Substitutions in an antibody Fv modelled against PCNA

The site considered here posed a mixed chemical problem. It joined strands bearing nonpolar side chains and accessible backbone groups to a helix rich in lysine and arginine, so a binder had to cover greasy surface and pair hydrogen-bonding groups while accommodating nearby charges. The target was proliferating cell nuclear antigen (PCNA) from environmental samples, possibly a single domain of it, and the binder was an antibody Fv.

Target sequence: MIKLEFSAKTSTSNEWKAVISAITTLVEEATFEATVEGISFRGMDPSHVALIDISWPNSAFEKYDCDSDIKFGVRIDEFSKLIKRAEKKDSIEINISDDNMLLVSIGKNKNTK

Starting Fv: VH: EVKLVESGGGLVQPGGSLKLSCATSGFTFDDFDMYWVRQNSEKRLEWVAFISDDGSKKFYADIVKGRFTISRDNAKNTLYLQMSRLKSEDTAMYYCTRGAGVLRNGRDSRGIFDDWGQGTLVTVSA VL: DIQMTQTTSSLSASLGDRVTISCRASQDIKNYLNWYQQKPDGTVKLLIFYTIKLHSGVPSRFSGSGSGTDYSLTISNLEQEDIATYFCQQNYNNPWTFGGGTKLEIL

The two are predicted to dock like this:
Amino acid sequence: MIKLEFSAKTSTSNEWKAVISAITTLVEEATFEATVEGISFRGMDPSHVALIDISWPNSAFEKYDCDSDIKFGVRIDEFSKLIKRAEKKDSIEINISDDNMLLVSIGKNKNTK
Amino acid sequence: EVKLVESGGGLVQPGGSLKLSCATSGFTFDDFDMYWVRQNSEKRLEWVAFISDDGSKKFYADIVKGRFTISRDNAKNTLYLQMSRLKSEDTAMYYCTRGAGVLRNGRDSRGIFDDWGQGTLVTVSA
Amino acid sequence: DIQMTQTTSSLSASLGDRVTISCRASQDIKNYLNWYQQKPDGTVKLLIFYTIKLHSGVPSRFSGSGSGTDYSLTISNLEQEDIATYFCQQNYNNPWTFGGGTKLEIL
């Protein structure tokens, strides 16, 4: 029986679109850190000239459930492709299950149907 | 407001042909994989065909391979199913469906049908 | 091909009941299991994907469980609008296949 160990849901897709836009030229894969306090990413281009430091407090999420520190990696090209499918008002939800499945999904606003 | 509207169904004799259309709106069509799923008179659901967002990949159920062709026109936001050499067992309600936006361990998760049209009925009868 | 079996073709229940609909796969499908609702008018909606994840807008009285070859959909506090046929479907391997459906009727 599987259970979700981590969940983070934004109220819109804009936040993740901005994050992906900022890091897409620096890395092919991004590893995010999640703690009870929020999500963060630190990255530097291969030439060690540009640094991106992103910090996202737990209060910025519509839903945030995190009991312990966890890291999750995403390929930027695949994440960008997913995010293009989302309307700005749609939510983006990240879930990690106890069998180590990372899910990223788009949630529709119920009032847009 | 995602909308999928199928058309082109009807009564056709065995060996005949039909072309189904699915007009779409309320989303950016060329960002989504699209599918056809059919339901026969016994109410069984069966996946029929898949086409990727840019049209570069197409997959078919074995029972329709060589007879059906899925296609899309991204400029017109329309999905098509060309059916040829129709048989009585092709009689079904044909649904246009949209692939869900889900990544699973960094890969696009195919075969999840998040929005469905109302269907168009195809009857193959002598 | 992976066969999906719903051995209960129909079941009846009362408003407010808790019902469980079962689905079995012919091999391990690693939780790649989805549930769909088809209303009497033919309208189909995705309810659950990846065994447990509720699709957007689906009431929380719906839940999924299972692993390996055995999966279940549970509807708590049954409402009139839940009169429908429920289908399981696997997306572990192509071809993506459906169970035969379980028709839910309200007494």

All structures and outcomes were computed rather than measured, and every statement about binding rests on a prediction of interface quality. Numbering runs sequentially along each chain and follows no antibody scheme. Binder residues are marked HC (heavy chain) or LC (light chain), and unmarked residues belong to the target. Each variant was built on, and compared with, the best design so far, called the incumbent.

In the starting model, HC CDR-H3 lay along the target strand from Leu102 to Ile106, making backbone hydrogen bonds to it. CDR-H1 and CDR-H2 met the helix at Lys81, Lys84 and Arg85, while the LC covered Ile2, Leu4 and the neighboring strand surface.

Changing HC aspartate 53 to glutamate left the ranking about the same. In CDR-H2, the aspartate had formed a salt bridge with Lys81, whereas the longer glutamate found no steady partner. That ion pair was probably worth little, although a new contact between HC Val102 and Leu103 may have offset its loss. The starting design remained the incumbent.

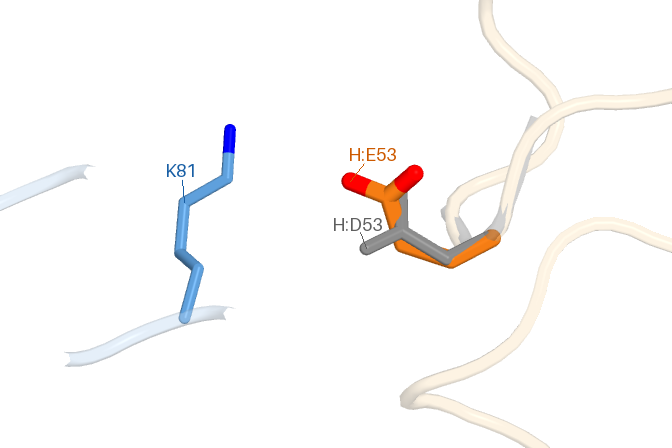
HC aspartate 53 to glutamate beside Lys81, with the old side chain in gray, the new one in orange and target residues in blue. These views use one predicted model apiece and draw its polar contacts as dashes; only those that persist from model to model count as bonds in the text.

A variant combining HC leucine 103 to serine with LC tyrosine 50 to asparagine ranked far worse. HC Leu103, in CDR-H3, had nestled among Glu78, Phe79, Leu82 and Val104, and LC Tyr50, in CDR-L2, had covered Ile2, Met101 and Leu103. The model could not place the variant with confidence, so its contacts were unknown. Small polar side chains plausibly left both nonpolar patches uncovered, but their shares in the loss could not be separated. Neither was kept.

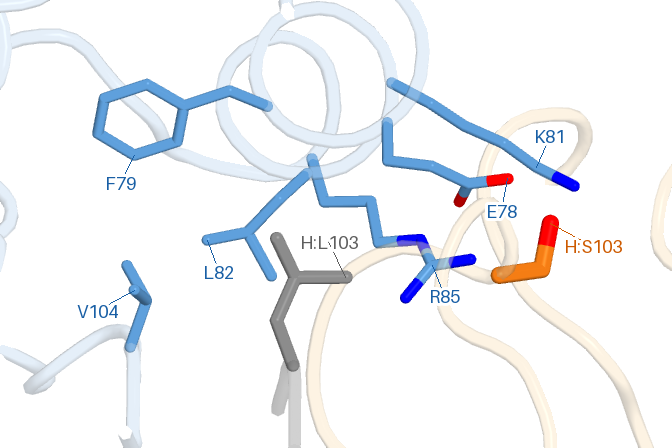
HC leucine 103 to serine near Glu78, Phe79, Leu82 and Val104, with the variant superimposed on the earlier design's pose.

With HC aspartate 31 to tyrosine and LC asparagine 31 to histidine, the Fv was more likely to bind, by the model. HC Tyr31, in CDR-H1, rested against Lys84 and Arg85 and kept the backbone hydrogen bond to Arg85, just as the aspartate had. An aromatic ring can lie well along such long basic side chains. LC His31, in CDR-L1, still touched Ile2 and now also contacted and hydrogen-bonded to Asp99. Either substitution could have supplied the gain, and both entered the incumbent.

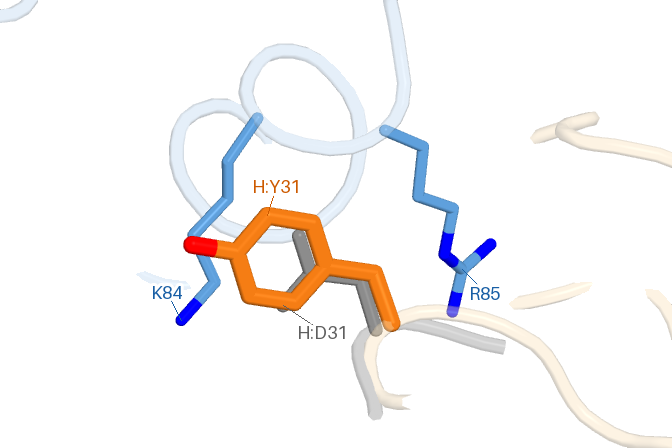
HC aspartate 31 to tyrosine, shown with Lys84 and Arg85.

LC tyrosine 32 to arginine made no appreciable difference to the ranking. The CDR-L1 tyrosine had leaned on Met101, which the arginine only grazed, and LC His31 and LC Tyr50 each lost a contact with Asp99. These contacts seemed to contribute little, and the incumbent was retained.

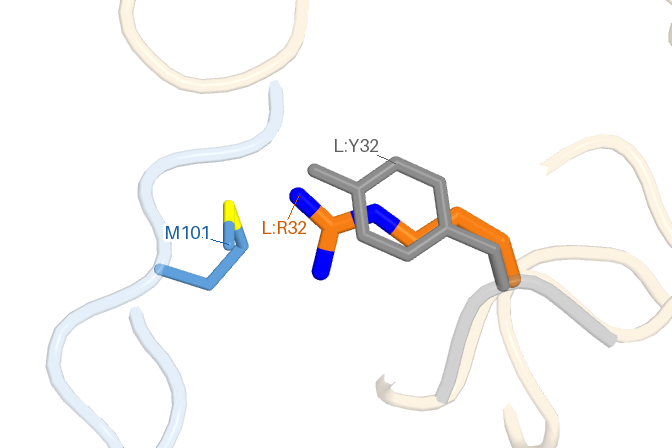
LC tyrosine 32 to arginine next to Met101.

The pairing of HC tyrosine 31 to alanine and HC asparagine 105 to arginine ranked worse. The alanine preserved the contacts with Arg85 but no longer reached Lys84. In CDR-H3, the arginine kept the backbone pairing with Leu102 and the contact with Met101, while trading a second hydrogen bond to Leu102 for one to the backbone of Asn100. HC Leu103 also lost touch with Leu82, and LC Phe49 with Ser105. Thinner packing was a reasonable explanation, though it could not be assigned to one substitution, and both were discarded.

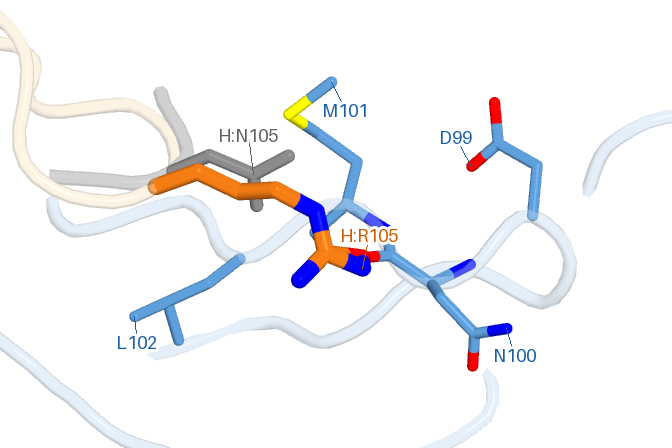
HC asparagine 105 to arginine, shown with Asp99, Asn100, Met101 and Leu102.

On its own, HC arginine 104 to phenylalanine ranked better. Both CDR-H3 side chains lay against Met101 and Leu103, so the advantage presumably came from covering that nonpolar pair with an uncharged ring. The gain survived the loss of a salt bridge between HC Asp108 and Arg85, and a shift of HC Asn105 that cost it a hydrogen bond to Leu102. This variant became the incumbent.

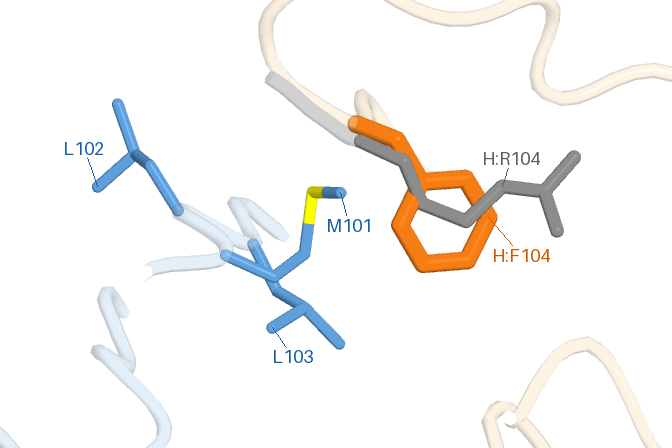
HC arginine 104 to phenylalanine beside Met101, Leu102 and Leu103.

The model judged a variant carrying HC asparagine 105 to phenylalanine and LC histidine 55 to asparagine more likely to bind. HC Asn105 had touched Leu102 and hydrogen-bonded to the backbone of Gly73. The phenylalanine gave up that bond, kept the backbone pairing with Leu102, and settled among Val74, Phe79, Leu102 and Val104. Elsewhere, HC Asp114 gained a salt bridge with Lys108. LC position 55, in CDR-L2, made no steady target contact with either side chain, which made the ring the likelier cause, although it was not isolated. Both substitutions were carried forward.

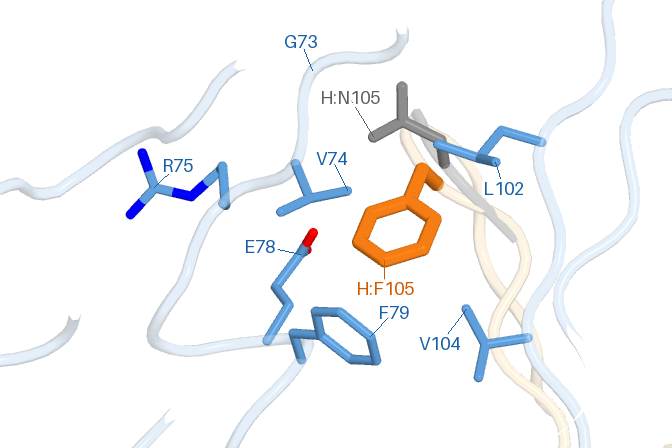
HC asparagine 105 to phenylalanine among Gly73, Val74, Phe79, Leu102 and Val104.

Introducing HC glycine 101 to isoleucine together with HC phenylalanine 104 to glutamine gave a far worse ranking. The CDR-H3 glycine had made a backbone hydrogen bond with Ile106. The isoleucine pressed against Leu82, Arg85 and Ile106, and that bond disappeared, as did the contacts of HC Tyr31 with Lys84 and HC Phe32 with Arg85. HC Gln104 touched Leu103 but not Met101. Crowding at one position and poorer nonpolar cover at the other may both have mattered, and the incumbent stood.

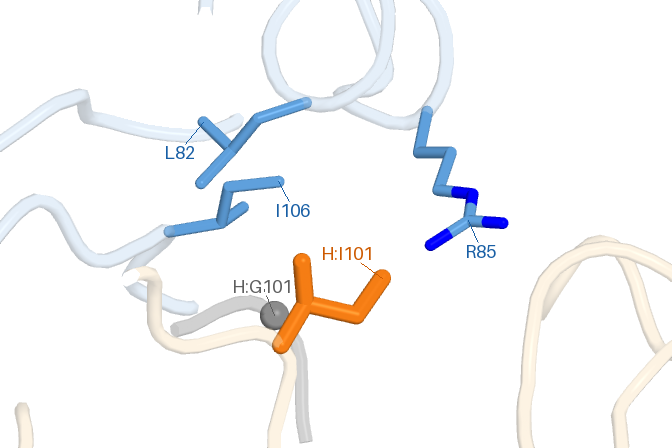
HC glycine 101 to isoleucine, shown with Leu82, Arg85 and Ile106.

HC glycine 101 to glutamine, made alone, ranked worse. The backbone bond to Ile106 survived, and the new side chain lay against Arg85 and Ile106. However, HC Tyr31 lost its contact with Lys84 and its backbone bond to Arg85, and HC Phe32 lost Arg85 too. New polar links, from HC Thr28 to Glu87 and HC Asp53 to Arg85, did not compensate. A side chain here appeared to disturb the fit of CDR-H1 against the helix, and the glycine stayed.

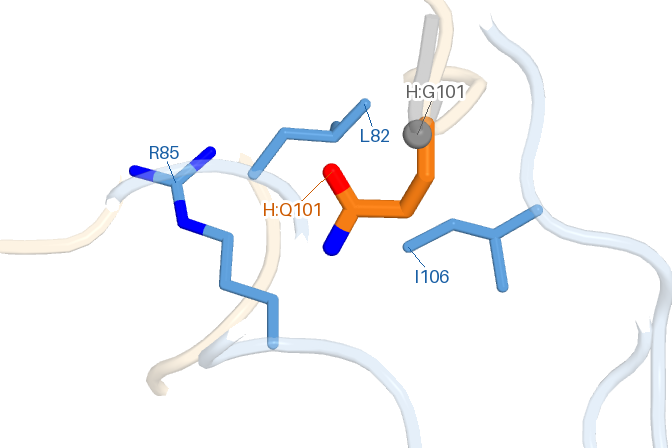
HC glycine 101 to glutamine near Leu82, Arg85 and Ile106.

The ranking was essentially unchanged by HC phenylalanine 32 to histidine. Either ring, in CDR-H1, lay against Arg85, suggesting that a flat side chain served here whether or not it was polar. The incumbent kept its phenylalanine.

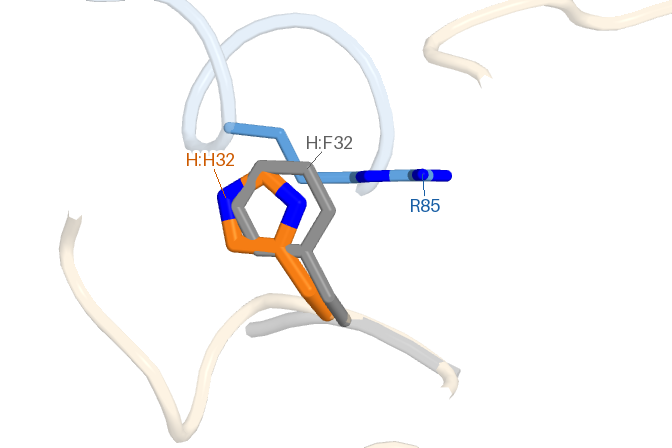
HC phenylalanine 32 to histidine against Arg85.

When HC glycine 101 to valine was combined with HC phenylalanine 105 to leucine, the Fv was far less likely to bind, by the model. Like isoleucine, the valine contacted Leu82, Arg85 and Ile106 and lacked the backbone bond, as might be expected if branching close to the main chain obstructed strand pairing. HC Leu105 touched only Leu102, losing its backbone pairing there along with the contacts to Val74, Phe79 and Val104. The loop had thus lost two main-chain links, and neither substitution was adopted.

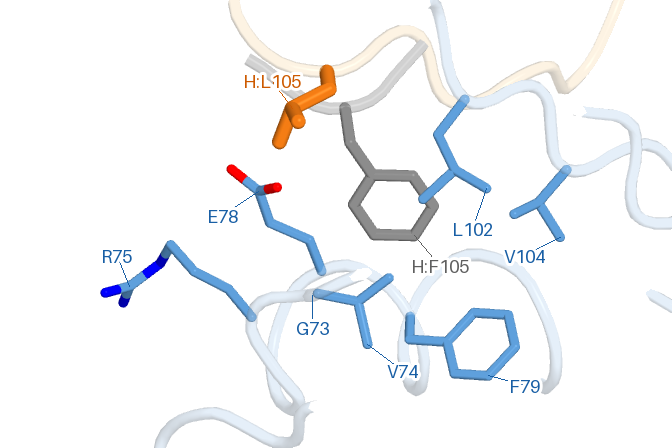
HC phenylalanine 105 to leucine, shown with Val74, Phe79, Leu102 and Val104.

Two CDR-L2 substitutions, LC tyrosine 50 to asparagine and LC isoleucine 52 to tyrosine, together ranked far worse. The asparagine retained Leu103 but no longer covered Ile2 or Met101, while LC Tyr52 touched Ile2 and Leu4 as the isoleucine had. LC Lys53 also lost its packing against Asn95. Both variants containing LC Asn50 had now fared very poorly, which implicated the missing ring, although each carried a second change. The incumbent was unaltered.

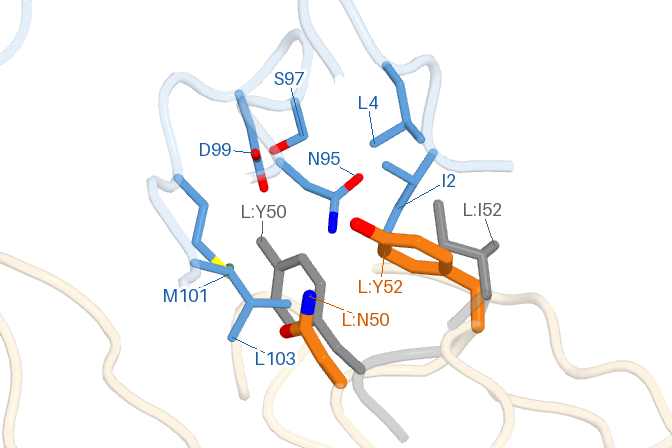
LC tyrosine 50 to asparagine and LC isoleucine 52 to tyrosine near Ile2, Leu4, Met101 and Leu103.

A worse ranking followed HC phenylalanine 104 to leucine with LC histidine 31 to arginine. The leucine still met Met101 and Leu103, though with a smaller side chain. LC Arg31 formed salt bridges with Asp98 and Asp99 but left Ile2, as did LC Tyr50, and HC Phe105 lost contact with Phe79. The added ion pairs apparently did not repay the lost packing, and the variant was set aside.

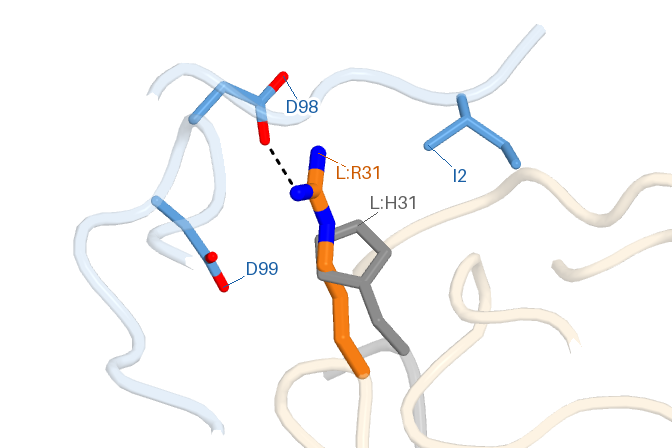
LC histidine 31 to arginine, shown with Ile2, Asp98 and Asp99.

HC phenylalanine 105 to lysine ranked about level with the incumbent. The lysine gave up Val74, Phe79 and Val104 but held the backbone pairing with Leu102, formed a salt bridge with Glu29 and hydrogen-bonded to the backbone of Gly73. Polar contacts therefore seemed able to stand in for the ring's packing at this position. With no gain, the phenylalanine was retained.

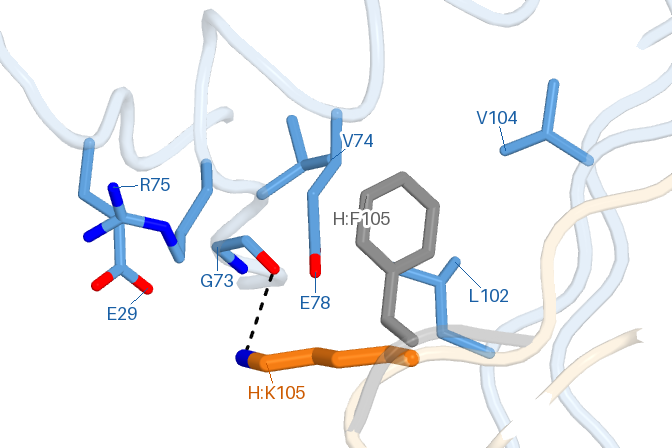
HC phenylalanine 105 to lysine near Glu29, Gly73, Val74, Leu102 and Val104.

By the model, HC glycine 101 to alanine with LC lysine 53 to valine made binding less likely. The alanine kept the backbone bond to Ile106 and touched Arg85 and Ile106. In CDR-L2, the lysine had formed a salt bridge with Glu93 and a hydrogen bond with Asn95, whereas the valine merely brushed Leu4, Asn95 and Leu103. The loss of those polar contacts could have explained the result, so the cost of the alanine remained uncertain. Neither change was kept.

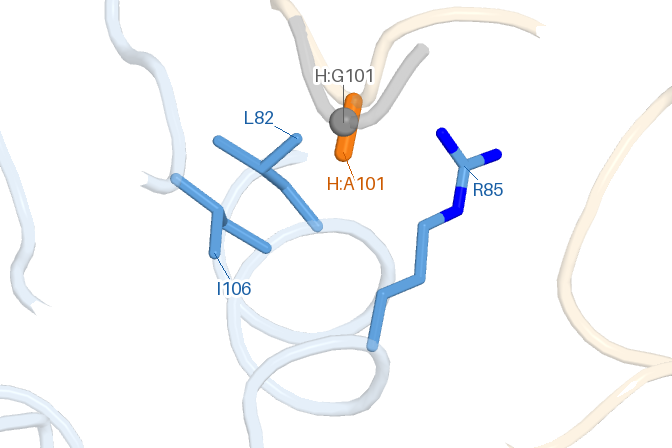
HC glycine 101 to alanine beside Leu82, Arg85 and Ile106.

Reverting HC phenylalanine 104 to arginine produced a variant that ranked far worse. The arginine touched Met101 but not Leu103, HC Phe105 lost Val104, and the salt bridges from HC Asp114 and HC Asp115 to Lys108 both disappeared. This single substitution supported the earlier inference that the patch suited an uncharged ring, and suggested that the ring also helped seat the rest of the loop. The incumbent was kept.

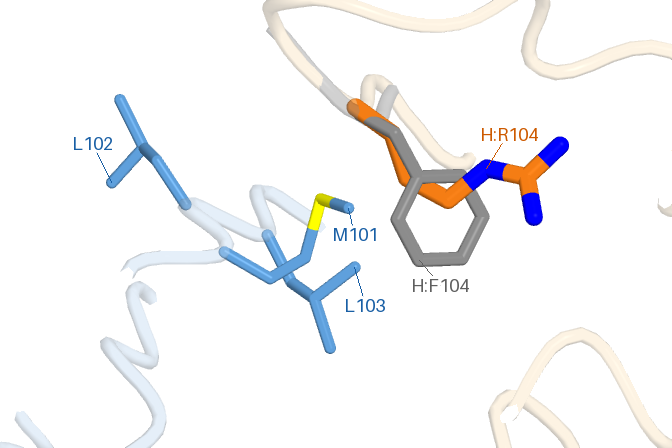
HC phenylalanine 104 to arginine, shown with Met101, Leu102 and Leu103.

The best design overall was this incumbent, which ranked far better than the start and had a confidently predicted interface. It carried HC Tyr31, HC Phe104, HC Phe105, LC His31 and LC Asn55.

Final Fv: VH: EVKLVESGGGLVQPGGSLKLSCATSGFTFDYFDMYWVRQNSEKRLEWVAFISDDGSKKFYADIVKGRFTISRDNAKNTLYLQMSRLKSEDTAMYYCTRGAGVLFFGRDSRGIFDDWGQGTLVTVSA VL: DIQMTQTTSSLSASLGDRVTISCRASQDIKHYLNWYQQKPDGTVKLLIFYTIKLNSGVPSRFSGSGSGTDYSLTISNLEQEDIATYFCQQNYNNPWTFGGGTKLEIL

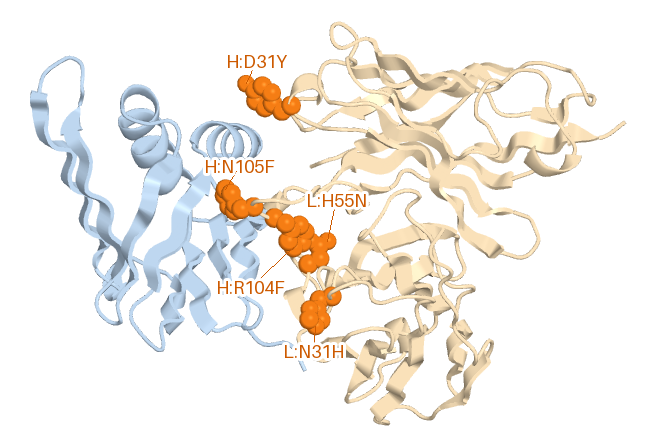
The whole final complex, with the target in pale blue, the binder in pale orange and side chains that differ from the start as orange spheres.

For this target, the predictions favored a CDR-H3 paired through its backbone with Leu102, Val104 and Ile106, with glycine at HC 101 and phenylalanine at HC 104 over Met101 and Leu103. These two positions had the most direct evidence. HC 105 accepted either phenylalanine, packing toward Val74 and Phe79, or lysine, reaching Glu29. Paired substitutions gave less certain support to leucine at HC 103 against the helix, tyrosine at LC 50 over Ile2, Met101 and Leu103, tyrosine at HC 31 along Lys84 and Arg85, histidine at LC 31 near Asp99, and lysine at LC 53 beside Glu93 and Asn95. The substitutions tried at HC 32, HC 53 and LC 32 mattered little. The predictions disfavored larger side chains at HC 101, arginine at HC 104, and variants that put small polar residues over the nonpolar patches or gained salt bridges at the expense of packing around Ile2 and Arg85.